Interviewer: What is the target?

Designer: A phosphotransferase from Micromonospora, possibly just one domain of it.

Interviewer: And the site? Here are the sequences.

Target: MADGVPDLRGHRLAEWIRARLTGHDVSVAAGLLDGLDRRLRRLRDCGLPDTLVHGDLHPGNVRGDGTRPVVIDWADAFAGHPAFDILRLTETLDPATAGRLVDAWADRWRADAPGSDPHRAVDLLRPVAPLRLAAVYAMFLAGIEPSEHPYHAHDVPAALAQAAAEAS

Starting 75-residue minibinder: MSSARLRLKAWYEGDELKVSAELEFDSDPDDDLEFLVELLHFIHISVLRFFREFFSSGLPEDEVFEEEFTFTSES

Modelled complex:
Amino acid sequence: MADGVPDLRGHRLAEWIRARLTGHDVSVAAGLLDGLDRRLRRLRDCGLPDTLVHGDLHPGNVRGDGTRPVVIDWADAFAGHPAFDILRLTETLDPATAGRLVDAWADRWRADAPGSDPHRAVDLLRPVAPLRLAAVYAMFLAGIEPSEHPYHAHDVPAALAQAAAEAS
Amino acid sequence: MSSARLRLKAWYEGDELKVSAELEFDSDPDDDLEFLVELLHFIHISVLRFFREFFSSGLPEDEVFEEEFTFTSES
Repeated sequence: MADGVPDLRGHRLAEWIRARLTGHDVSVAAGLLDGLDRRLRRLRDCGLPDTLVHGDLHPGNVRGDGTRPVVIDWADAFAGHPAFDILRLTETLDPATAGRLVDAWADRWRADAPGSDPHRAVDLLRPVAPLRLAAVYAMFLAGIEPSEHPYHAHDVPAALAQAAAEAS
Repeated sequence: MSSARLRLKAWYEGDELKVSAELEFDSDPDDDLEFLVELLHFIHISVLRFFREFFSSGLPEDEVFEEEFTFTSES
């Protein structure tokens, strides 16, 4: 494994995102990007510790066939805020179910980090998750042959639009 | 009843810290979304404990620090 886990804790996340989006049209998400450092400081103030984030933990990745243990892939892992994983886990669920799971997740964190505000952390991070994804797609584009760019050209704009939608 | 096992490893290659994680758990045919939330929290707390222990261990540089964490869901 070439195998340094990206460090996306705190202000490093904002720096990493902006660096990857250099040269891309970010106008749809300009407000979110302009306020990103302040948002991440408010996120830190919610009192949850940074951890190893799986980055792709969702129901489709964790179902087994009942005959052997489920083994999951850590290829997307990074050091960062734990709310990234509850957002990913609930991304495709109906709002009522997602809300119940966020509530359960928040209750467990309040028990382990008294005085924390996990619900606010989720709300603050919600538009940042697709913004990070836009940066991931931008990094992917920079690493592939130009002849492959048309097949992926929509990924960055789509993720930025999603981030802007979640911020509004 | 559900259970999970997380094995974490950390080591240095030169000055670069490397981390490996393996998660295994018994898949319940009636997958419980509450179990998935418990699994997620178990992972994150275990990682925090692991790194607290790793950095306080004083381990020799070429040695792999390894720990296994287990979780059993109780009703």

Designer: The binder's second strand runs beside target V70, I72 and W74, while its first helix lies across a largely hydrophobic surface including L89, L101 and W109. All structures and changes in binding here are computed, not measured.

Interviewer: What happens when the binder gets L23T and E34Q?

Designer: L23 rests against target I72, and E34 grazes L101 and R108. The pair is predicted to be neutral. Threonine hydrogen-bonds to target W74 and pairs backbones with I72, perhaps offsetting its smaller hydrophobic surface. The starting design remains the current lead.

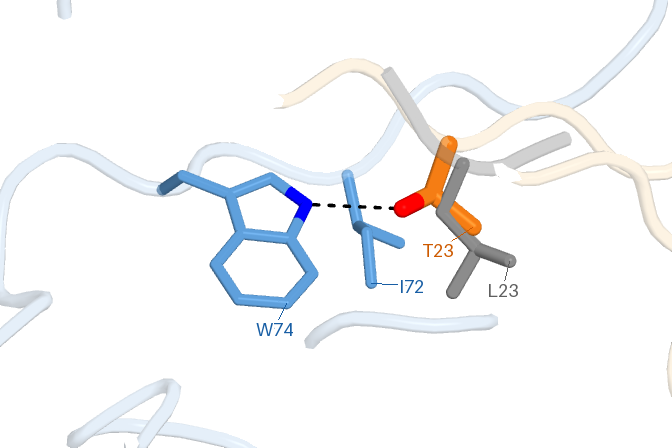
L23T beside target I72 and W74, with the old side chain gray, the new one orange and target residues blue. Throughout, dashed lines are the polar contacts of just the one model drawn; the discussion ignores those that don't recur across predictions.

Interviewer: How about L33M with I45L?

Designer: L33 touches target L101, and I45 meets W109 and D112. Predicted affinity is about the same, so neither is kept. Methionine also reaches target L93, and leucine keeps isoleucine's partners, suggesting both spots tolerate similar hydrophobic side chains.

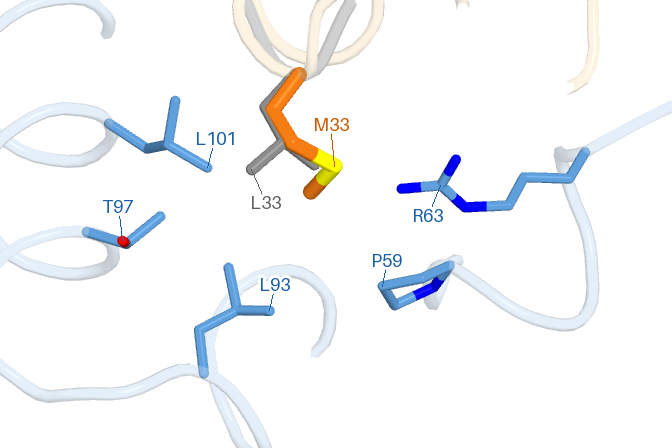
L33M near target L93 and L101.

Interviewer: And M1S with A21P?

Designer: Binder M1 has no stable contact, while A21 touches target W74 and hydrogen-bonds to it through the backbone. This variant is predicted to be beneficial and becomes the current lead. Proline loses that bond but touches target L52 as well as W74, which binder L23 now meets too. Serine makes no lasting contact, so added packing is the likelier cause.

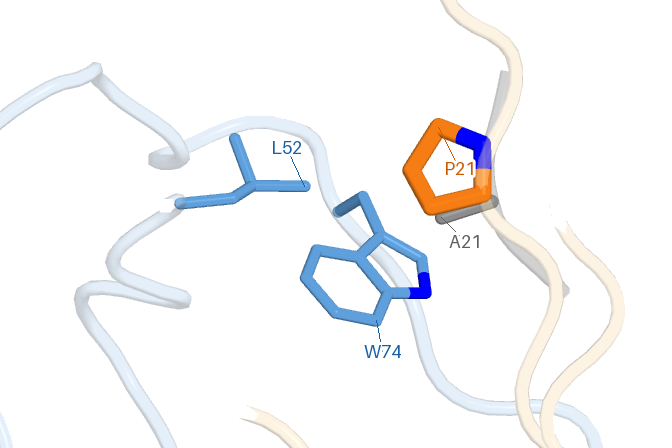
A21P with target L52 and W74.

Interviewer: What do L23Q and V37I do?

Designer: L23 lies against target I72 and W74, and V37 against L101, A104 and W105. Together they are predicted to be strongly deleterious, and no reliable binding arrangement emerges. Glutamine may be too long and polar, or isoleucine too bulky.

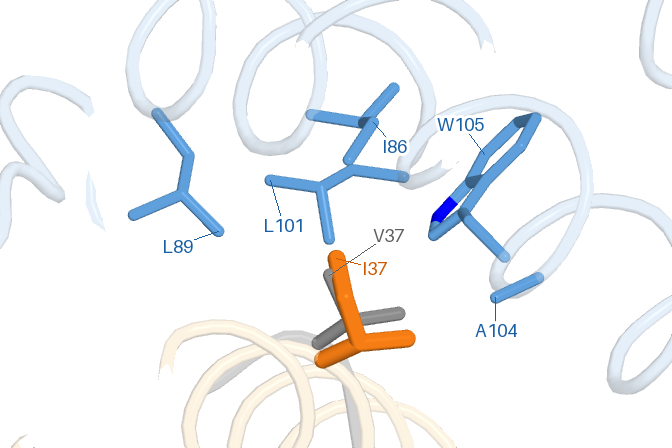
V37I among target L101, A104 and W105.

Interviewer: Suppose we take L33W and L36S.

Designer: L33 contacts target P59, L93 and L101, while L36 sits among P59, V62 and L89. Predicted affinity is much lower. Tryptophan adds target L89, but serine retains only L89, probably leaving a hydrophobic hollow underfilled.

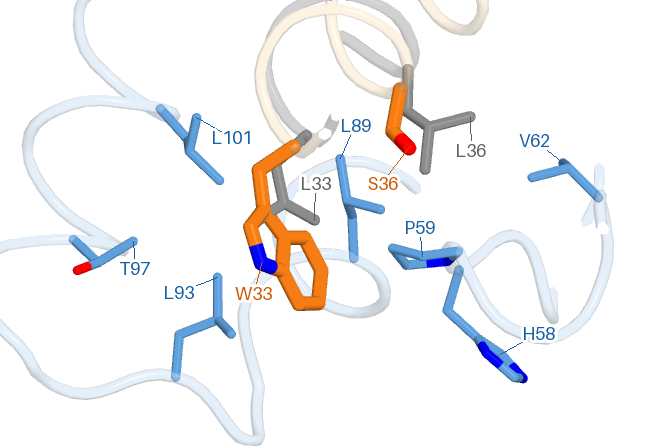
L33W and L36S near target P59, V62, L89 and L101.

Interviewer: What about V19F and H41F?

Designer: V19 touches target M1. H41 leans on target R108 and W109 and hydrogen-bonds to D112. The replacements are predicted to be harmless but bring no gain, so the current lead stands. F19 meets target L52, and F41 keeps histidine's neighbours without the hydrogen bond, which therefore looks dispensable.

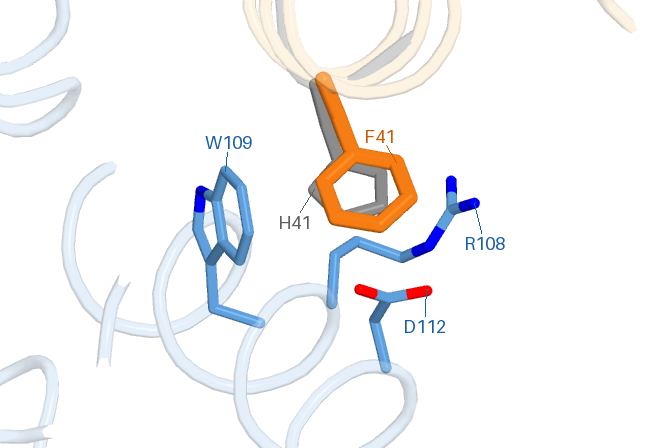
H41F with target R108, W109 and D112.

Interviewer: And D26L with H44L?

Designer: D26 only brushes target P69. H44 nestles among target T51, P82, D85 and W109, hydrogen-bonding to D85 and, through its backbone, T51. This is predicted to be very harmful, leaving the binder's placement uncertain. Leucine cannot hydrogen-bond to that aspartate, a plausible cause, though D26L may contribute.

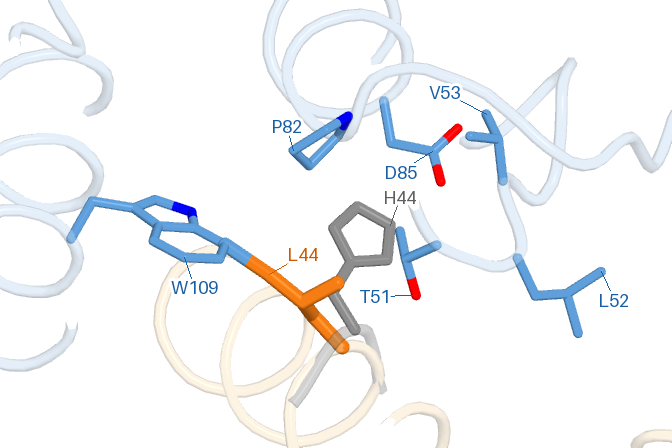
H44L among target T51, P82, D85 and W109.

Interviewer: How do L40M and H41P fare?

Designer: L40 contacts target L57, D85 and I86, and H41 has its bond to D112 beside R108 and W109. Predicted affinity is lower. Methionine adds target L89 and W105, but the D112 bond disappears, as does binder E38's salt bridge to R108. Since phenylalanine is tolerated at 41, proline distorting the helix seems likelier than the missing hydrogen bond.

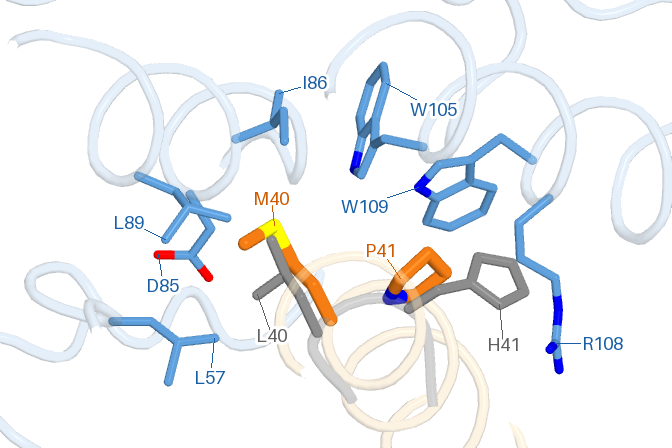
L40M and H41P near target L57, D85, W105 and R108.

Interviewer: What comes of L33G and V47I?

Designer: L33 covers target P59, L93 and L101, and V47 touches L52. The variant is predicted to be neutral and is set aside. Glycine gives up nearly all those contacts, isoleucine keeps target L52, and binder I43 gains W74. Apparently position 33 can shrink, at least in this pairing.

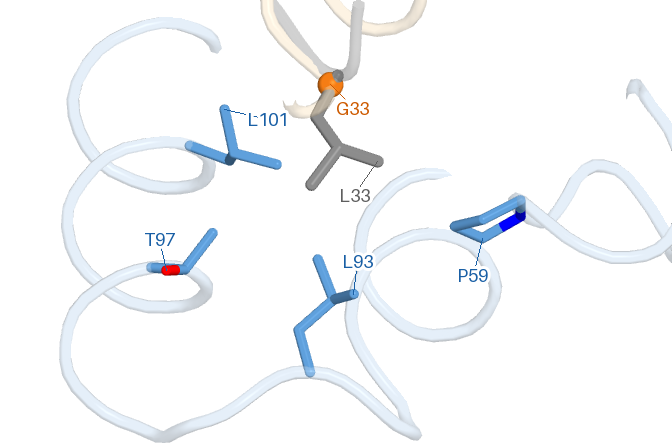
L33G beside target P59, L93 and L101.

Interviewer: And L40F with L48Q?

Designer: L40 sits against target L57, D85 and I86, and L48 against P49 and T51. The combination is predicted to be deleterious. Phenylalanine trades target D85 and I86 for H54 and I72, while glutamine trades T51 for W109. Binder F25 and L36 also lose contacts, so the ring may be displacing its neighbours.

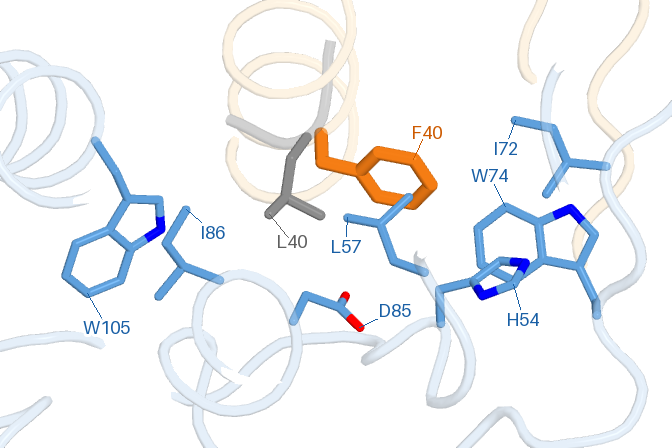
L40F among target H54, L57, I72, D85 and I86.

Interviewer: What about L6S and F25V?

Designer: L6 skims target W74. F25 touches target V62, V70 and I72 and pairs backbones with V70. Predicted affinity is far lower, with no trustworthy model of the complex. Valine may be too short, or serine may weaken the binder's own fold.

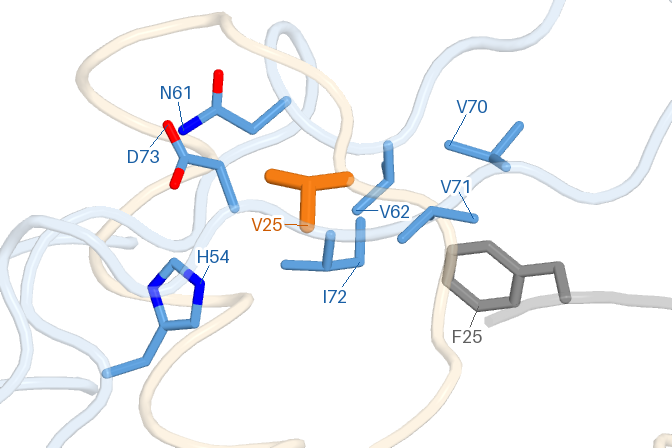
F25V, laid onto the earlier design's pose, near target V62, V70 and I72.

Interviewer: Take L17D with L36F.

Designer: L17 has only a glancing contact with target M1, while L36 fits among P59, V62 and L89. These are predicted to be severely harmful, and the binder finds no convincing position. The ring may overfill that hollow, or aspartate may unsettle the strand.

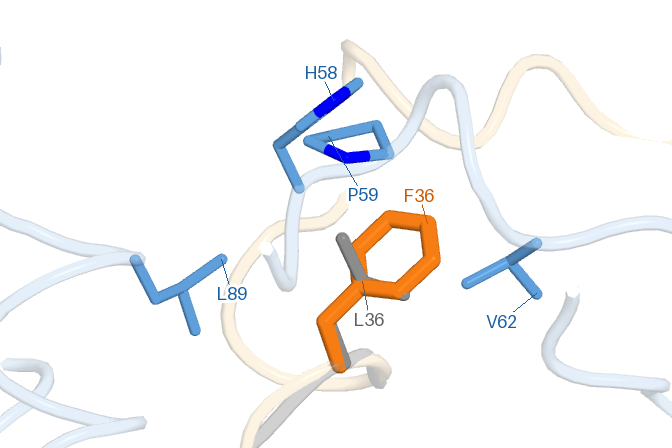
L36F near target P59, V62 and L89.

Interviewer: And L36F with H44F?

Designer: L36 occupies that same hollow, and H44 holds its bonds to target D85 and T51. The result is predicted to be strongly deleterious, again without a dependable arrangement. Crowding at 36 and loss of histidine's polar ring both fit the earlier variants, but neither is tested alone.

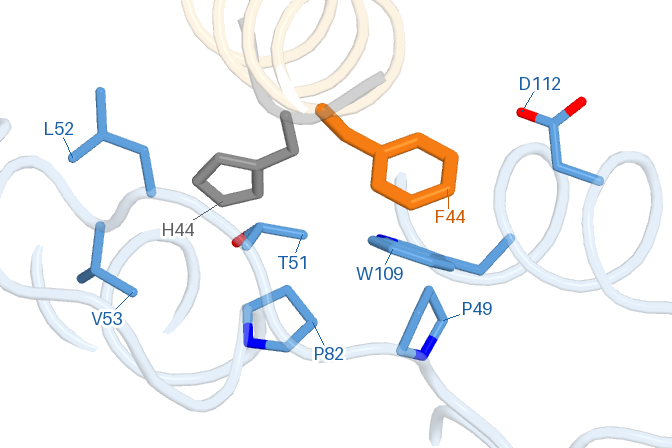
H44F near target T51, P82 and W109.

Interviewer: How about E34D and L48I?

Designer: E34 grazes target R100 and L101, and L48 touches P49 and T51. Predicted affinity is higher, making this the current lead. Aspartate forms a salt bridge with target R100, while isoleucine keeps leucine's partners. The shorter acid may position its charge better, though the credit cannot be separated.

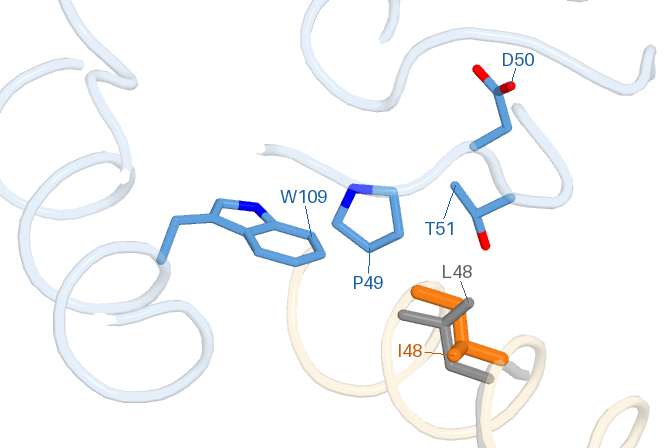
L48I beside target P49 and T51.

Interviewer: What does F25L do alone?

Designer: F25 contacts target V62, V70 and I72. The replacement is predicted to be helpful and joins the current lead. Leucine keeps target I72 and the backbone bond to V70. Binder P29 now meets V62, and binder D28 hydrogen-bonds to G64's backbone, so removing the ring probably lets the loop settle closer.

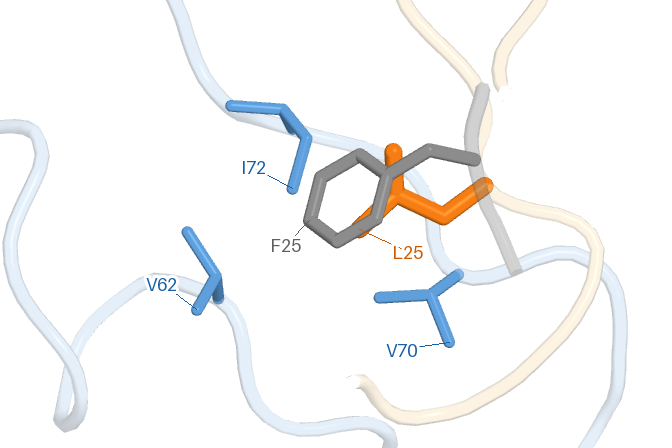
F25L with target V62, V70 and I72.

Interviewer: And L6F with L25F?

Designer: L6 just reaches target W74, while L25 touches I72 and pairs with V70. Predicted affinity is lower. F6 rests on target W74, and F25 regains V62 and V70, so more contact need not help. This agrees with leucine suiting position 25, although L6F may share the cost.

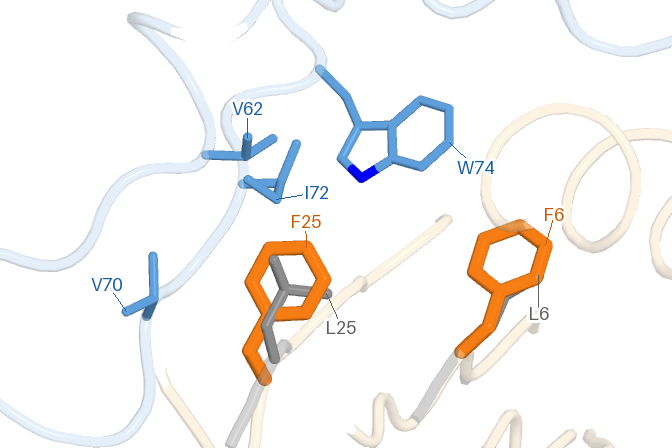
L6F and L25F near target V62, V70, I72 and W74.

Interviewer: What about L17F and V47G?

Designer: L17 has no persistent contact, and V47 touches target L52. The pair is predicted to be beneficial and is carried forward. Phenylalanine lies against target R9, while glycine scarcely meets T51 and L52. Binder W11 gains target M1 and G4, and binder L6 gains W74. An aromatic face suits arginine, and glycine may allow a closer approach, but either could be responsible.

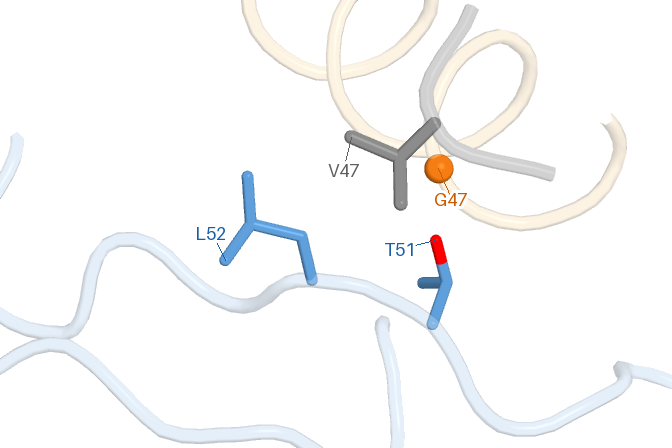
V47G beside target T51 and L52.

Interviewer: Which design is best overall?

Designer: That one, carrying M1S, L17F, A21P, F25L, E34D, V47G and L48I. Its interface is confidently modelled, and its predicted affinity is much higher than the starting design's.

Final sequence: SSSARLRLKAWYEGDEFKVSPELELDSDPDDDLDFLVELLHFIHISGIRFFREFFSSGLPEDEVFEEEFTFTSES

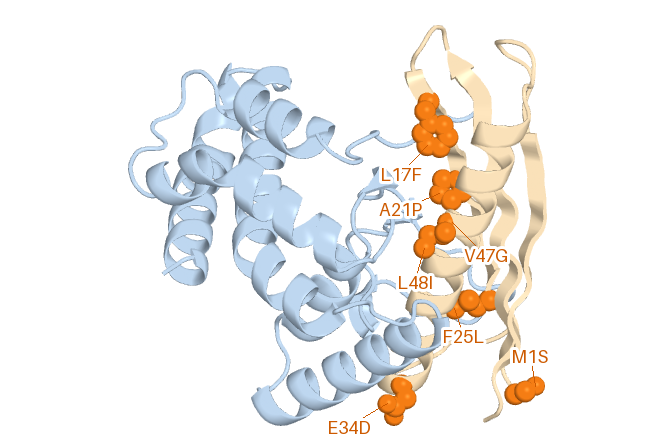
The final complex, with the target pale blue, the binder pale orange and changed side chains as orange spheres.

Interviewer: So what does this target want from a binder?

Designer: The predictions favor a strand pairing with target V70 and I72, with leucine at binder positions 23 and 25, proline at 21 against L52 and W74, and possibly an aromatic at 17 against R9. On the helix, they favor medium hydrophobic side chains at binder 36, 37, 40 and 48, histidine at 44 for target D85, and acids at 34 and 38 for target R100 and R108. Binder positions 33 and 47 look forgiving.

They disfavor proline at binder 41, serine or phenylalanine at 36, phenylalanine at 40, hydrophobic substitutes at 44, and valine or phenylalanine at 25. Most of these inferences rest on paired replacements, and only leucine over phenylalanine at 25 is isolated.